# Shaping a helical minibinder for an ester cyclase

The site on this ester cyclase from Actinomycetota posed a mixed chemical problem. A tryptophan, a phenylalanine and several leucines offered greasy surface, but among them lay acidic side chains and loops with exposed backbone. A binder had to cover the nonpolar patches without leaving polar groups stranded.

Target sequence: MAARSTGRVPGGLPEVPNHGSWVRGGAMTEENTRITRRVLDELFEQGNLDAADELIHRDFVNHEAPPDNPRGPEGLKETVSWLRGLWGPMRAEIEDEICEGDKVAARVTVHGHHVGAFLGKPPTGKEYAAEQIHIWRLEDGKVIEHWSVRDDLGQALQLGLLDG

Starting binder, 84 residues: MTEEEKQERQYRRQMAAFIYNQVKQLPVPPNLSEEEQEEFRRYKEEYERKAEENANDPDISDEDFDELDELALKVLRLQLKARQ

The binder faced the site with its first and third helices. Each variant was made from the baseline, the best design up to that point. All structures and binding effects here were computed, and would need experiments to confirm them.

1. A17T replaced a first-helix alanine that rested on the target's Pro66. The mutation was predicted to be neutral, and the baseline stood. Threonine touched the same proline, so there seemed to be room for a slightly larger side chain but little reward.

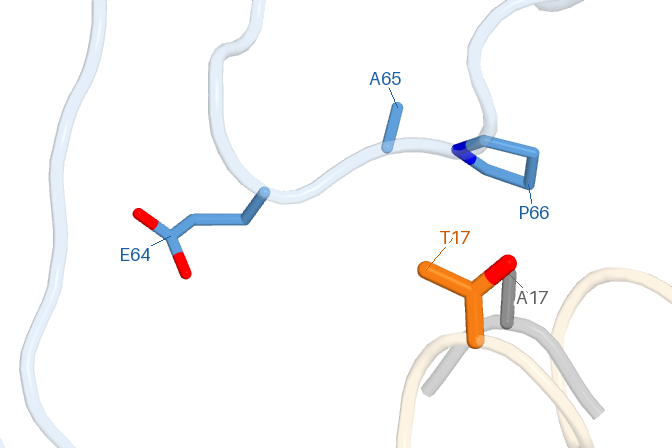
A17T beside target Glu64, Ala65 and Pro66, with the old side chain gray, the new one orange and target residues blue. These views use one predicted model apiece and draw its polar contacts as dashes; the text follows the consensus of the predictions, so the two can differ.

2. Y11R/Q14N/L76Q/L80M changed two first-helix residues lying against target Trp82 and two third-helix leucines, both touching target Leu162 and the second also Leu157. The modelled interaction got weaker, and the set was dropped. The replacements kept those partners, and Gln76 added target Leu153. Losing an aromatic ring or putting an amide among leucines may have been costly, but the effects could not be separated.

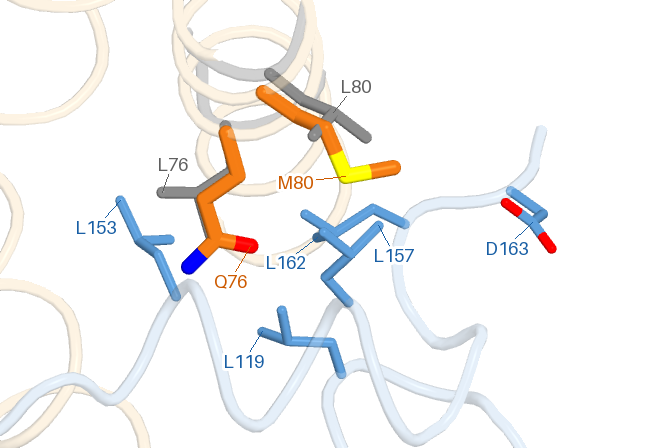
L80M and L76Q with target Leu119, Leu153, Leu157, Leu162 and Asp163.

3. F18A removed a first-helix ring that lay against the target's Trp82, Arg150 and Asp152. Predicted binding was essentially unchanged, and phenylalanine stayed. Alanine only grazed Trp82, so the ring apparently contributed less than its contacts suggested.

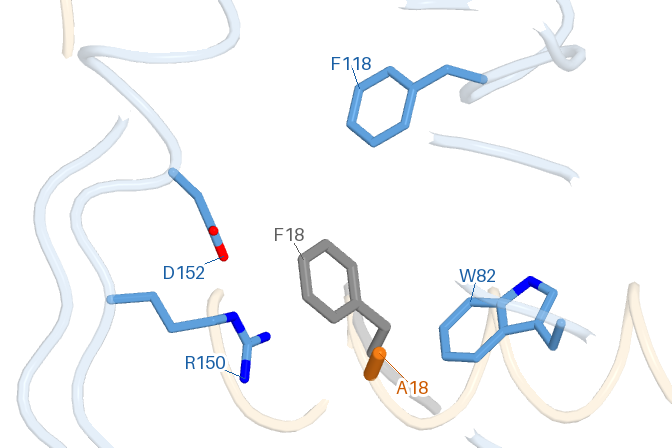
F18A with target Trp82, Phe118, Arg150 and Asp152.

4. Q22N/L80H altered a first-helix glutamine hydrogen-bonded to target Asp152 and the leucine covering target Leu157 and Leu162. The pair was predicted to improve binding and became the baseline. Asn22 lay against Asp152 and bonded to the target backbone at Arg150, while His80 kept both leucine contacts. Elsewhere, binder Arg13 gained a salt bridge to target Asp68, and binder Gln14 a bond to the backbone of target Glu78. The shorter amide may have seated the helix better, though neither mutation was tested alone.

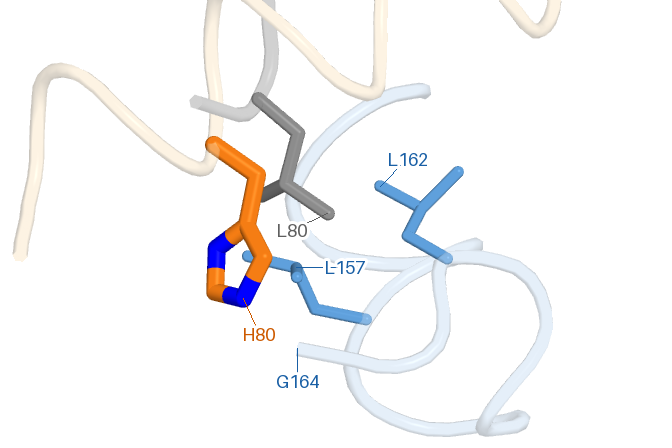
L80H with target Leu157, Leu162 and Gly164.

5. R13Y exchanged the first-helix arginine paired with target Asp68. This was predicted to diminish binding, so arginine remained. Tyrosine merely brushed target Pro66, and binder Gln14 lost its hydrogen bonds to target Glu78 and Thr79. A neutral ring probably could not replace a positive charge beside this acidic loop.

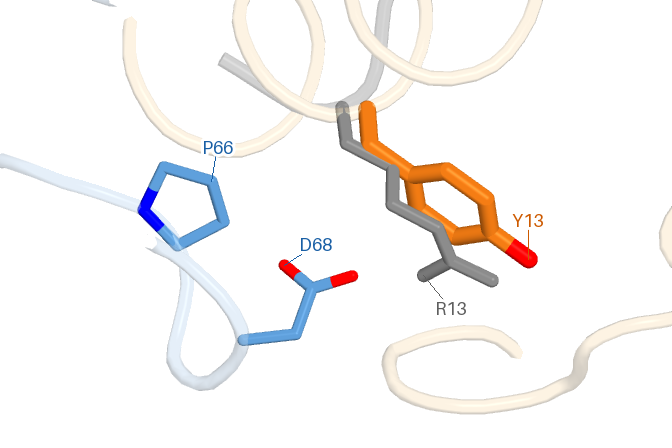
R13Y with target Pro66 and Asp68.

6. Y11L swapped out the tyrosine resting on target Ser81 and Trp82. The prediction was weaker binding, and the baseline held. Leucine still touched Trp82 and made a backbone hydrogen bond with it, but Ser81 was no longer contacted and binder Gln14 again lost both bonds. A broad aromatic face likely suited this spot better.

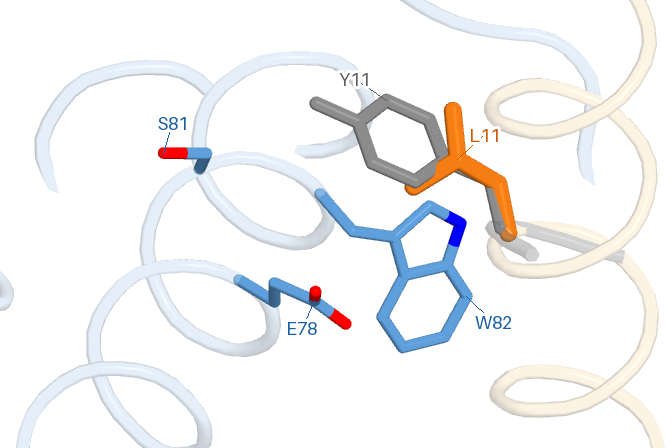
Y11L with target Glu78, Ser81 and Trp82.

7. Q10H/F18L changed a first-helix glutamine touching target Glu78 and the phenylalanine, by then against target Glu64, Trp82 and Arg150. Together they were predicted to impair binding and were discarded. His10 gained hydrogen bonds to target Asn69 and Glu78, while Leu18 kept Trp82 and Arg150 but lost Glu64. The contacts did not readily explain the result, especially as alanine had been tolerated at position 18.

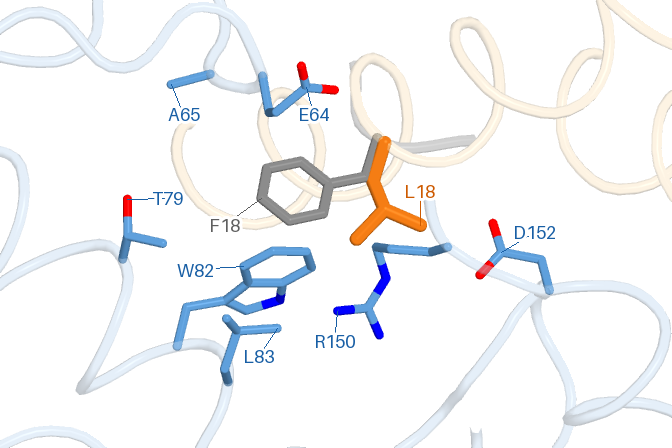
F18L with target Glu64, Ala65, Thr79, Trp82, Leu83, Arg150 and Asp152.

8. M15E put an acid in place of a first-helix methionine nestled against target Trp82, Leu86 and Phe118. The modelled interaction got stronger, and Glu15 joined the baseline. It gave up Leu86 but kept both aromatic contacts and hydrogen-bonded to the backbone of target Leu119. Its methylene groups probably supplied enough packing while its carboxylate satisfied an exposed loop amide.

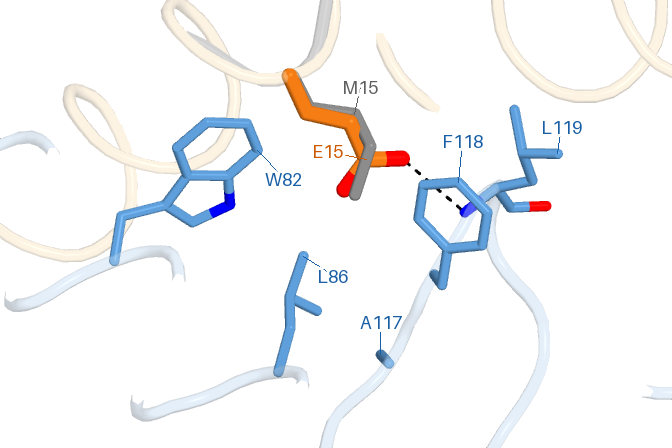
M15E with target Trp82, Leu86, Ala117, Phe118 and Leu119.

9. E15S/A17S placed serines at that glutamate, with its bond to target Leu119, and at the alanine on target Pro66. The effect was predicted to be neutral, leaving the baseline in place. Ser15 touched target Phe118 and hydrogen-bonded to Trp82, while Ser17 stayed on Pro66. One polar contact may have substituted for another.

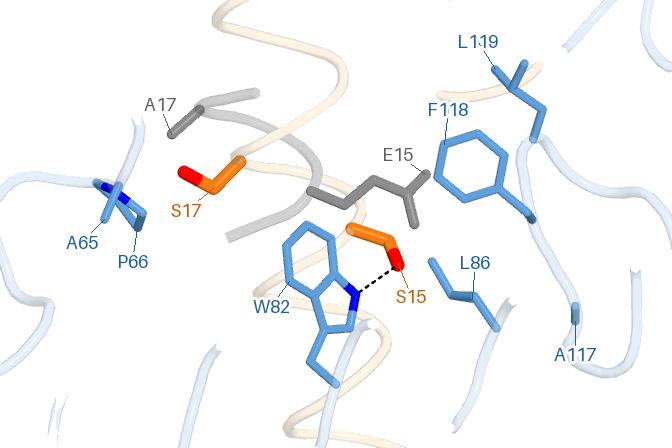
E15S and A17S with target Ala65, Pro66, Trp82, Leu86, Ala117, Phe118 and Leu119.

10. Q14I/E15V/A17I/R77S replaced the glutamine bonded to target Glu78 and Thr79, the glutamate bonded to Leu119, the alanine on Pro66, and a third-helix arginine bonded to the target backbone at Leu162. The set was predicted to be strongly deleterious and was rejected. No reliable bound arrangement emerged, so new contacts could not be assigned. Three added beta-branched residues, which favor helices less, may have compounded the loss of hydrogen-bonding groups.

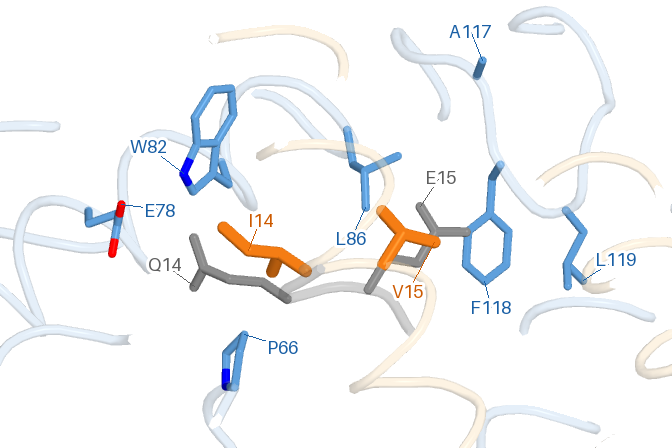
Q14I and E15V with target Pro66, Glu78, Trp82, Leu86, Ala117, Phe118 and Leu119.

11. Q14M/A17T/K50L/E67R revisited the glutamine, which also packed against target Pro66, Thr79 and Trp82, and the alanine on Pro66. Binder Lys50 and Glu67, in the second and third helices, had no lasting target contact. The combination was predicted to boost binding, and all four were carried forward. Met14 fitted among target Pro66, Glu78, Thr79 and Trp82, Thr17 touched Ala65 as well as Pro66, and binder Asn21 bonded to the backbone of target Glu64. Leu50 and Arg67 stayed off the interface. Since A17T alone had been neutral, methionine's flexible packing was a plausible but unproven cause.

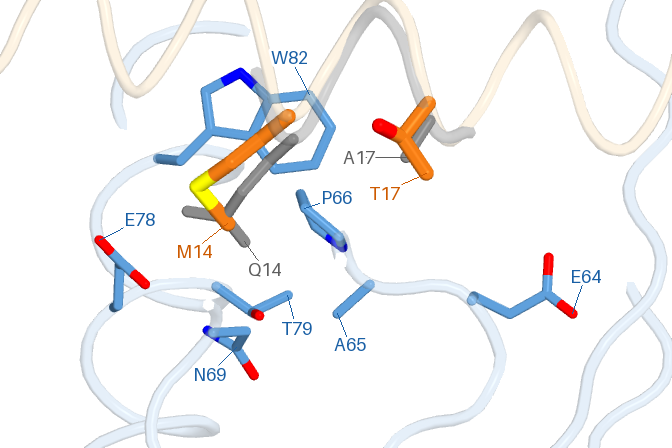
Q14M and A17T with target Glu64, Ala65, Pro66, Asn69, Glu78, Thr79 and Trp82.

12. Q10L/E15N/D69E/H80F changed a glutamine grazing target Asp68 and Glu78, the glutamate bonded to Leu119, a third-helix aspartate bonded to the target backbone at Gly120, and the histidine on Leu157. The modelled interaction became far weaker, and none was kept. Leu10 made no steady contact, and Asn15 bonded to target Trp82 instead of Leu119. Glu69 kept the Gly120 bond, and Phe80 reached target Leu153, Leu157 and Leu162. Binder Met14 and Phe18 lost their contacts with target Thr79 and Glu64, respectively, suggesting a shift of the first helix that extra packing could not offset.

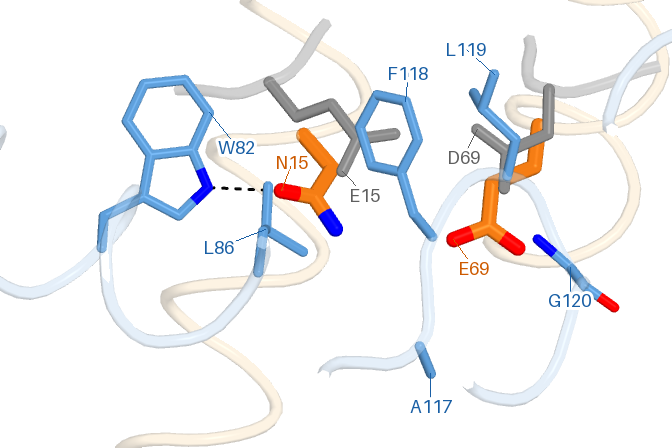
E15N and D69E with target Trp82, Leu86, Ala117, Phe118, Leu119 and Gly120.

13. E15V/T17M replaced the glutamate bonded to target Leu119 and the threonine on target Ala65 and Pro66. This was predicted to weaken binding sharply, so the baseline stood. Val15 still touched target Trp82 and Phe118, but its side chain could not hydrogen-bond, and Met17 touched only Pro66. Either the missing polar group or the added bulk by the loop could have been responsible.

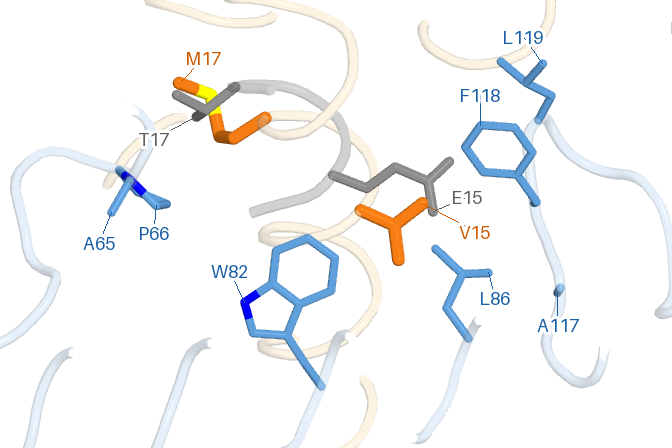
E15V and T17M with target Ala65, Pro66, Trp82, Leu86, Ala117, Phe118 and Leu119.

14. Y11H/N22Q/L73F/R83I altered the tyrosine on target Ser81 and Trp82, the asparagine on Asp152, and two third-helix residues, a leucine against Leu119 and Leu161 and an arginine against Leu153. Binding was predicted to be severely impaired, and the variant was set aside. His11 lost Ser81, and Gln22 only skimmed Arg150 and Asp152. Phe73 touched target Lys121 and Leu162 instead, and Ile83 moved to Leu157. Hydrogen bonds to target Glu64 and Arg150 also vanished, so both helices may have fitted less well.

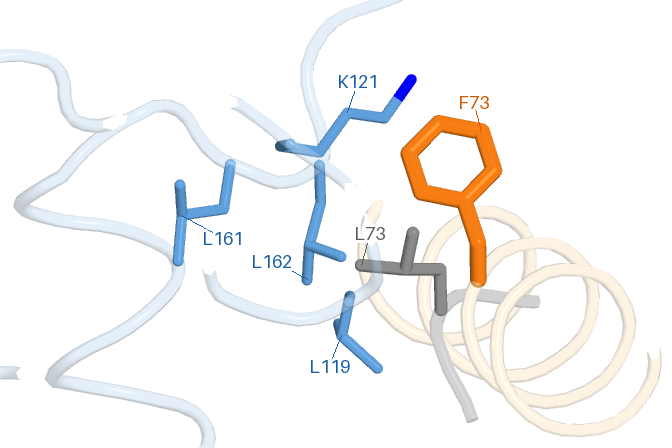
L73F with target Leu119, Lys121, Leu161 and Leu162.

15. N56Q/R77H changed a binder loop asparagine barely reaching target Pro67 and the arginine bonded to the backbone of target Leu162. The modelled interaction was about as strong as before, and the baseline was retained. Gln56 had no steady contact, while His77 preserved the bond, suggesting that arginine's charge was dispensable.

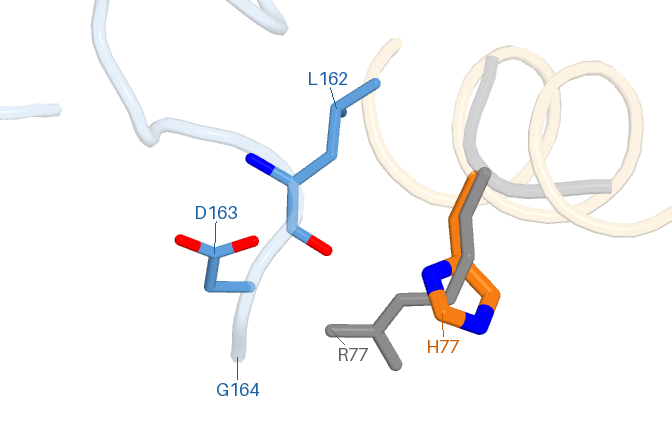
R77H with target Leu162, Asp163 and Gly164.

The best design was variant 11, carrying Q14M/M15E/A17T/Q22N/K50L/E67R/L80H. It had a confidently modelled interface and was predicted to bind far better than the starting design.

Final sequence: MTEEEKQERQYRRMEATFIYNNVKQLPVPPNLSEEEQEEFRRYKEEYERLAEENANDPDISDEDFDRLDELALKVLRLQHKARQ

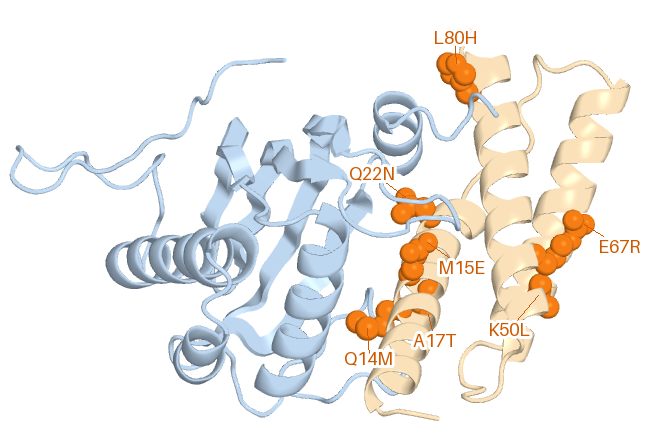
The final complex, with the target pale blue, the binder pale orange and side chains that differ from the start shown as orange spheres.

The predictions favored a first helix that covered target Trp82 while pairing with the polar groups around it. Single mutations gave the clearest evidence, supporting an aromatic tyrosine at binder position 11, a positive arginine at 13 facing target Asp68, and glutamate at 15 reaching the backbone of target Leu119, where serine also appeared tolerable. Combined mutations pointed less firmly to flexible methionine at 14, a small residue at 17 and a short amide at 22. On the third helix, the favored design covered the target's leucines with Leu73, Leu76, His80 and Arg83, and bonded to its backbone through Asp69 and a donor at 77.

The predictions argued against removing the charge at 13 or the ring at 11 and, more tentatively, against valine at 15 or bulk at 17. They gave no reason to count on extra contacts or greasier side chains alone.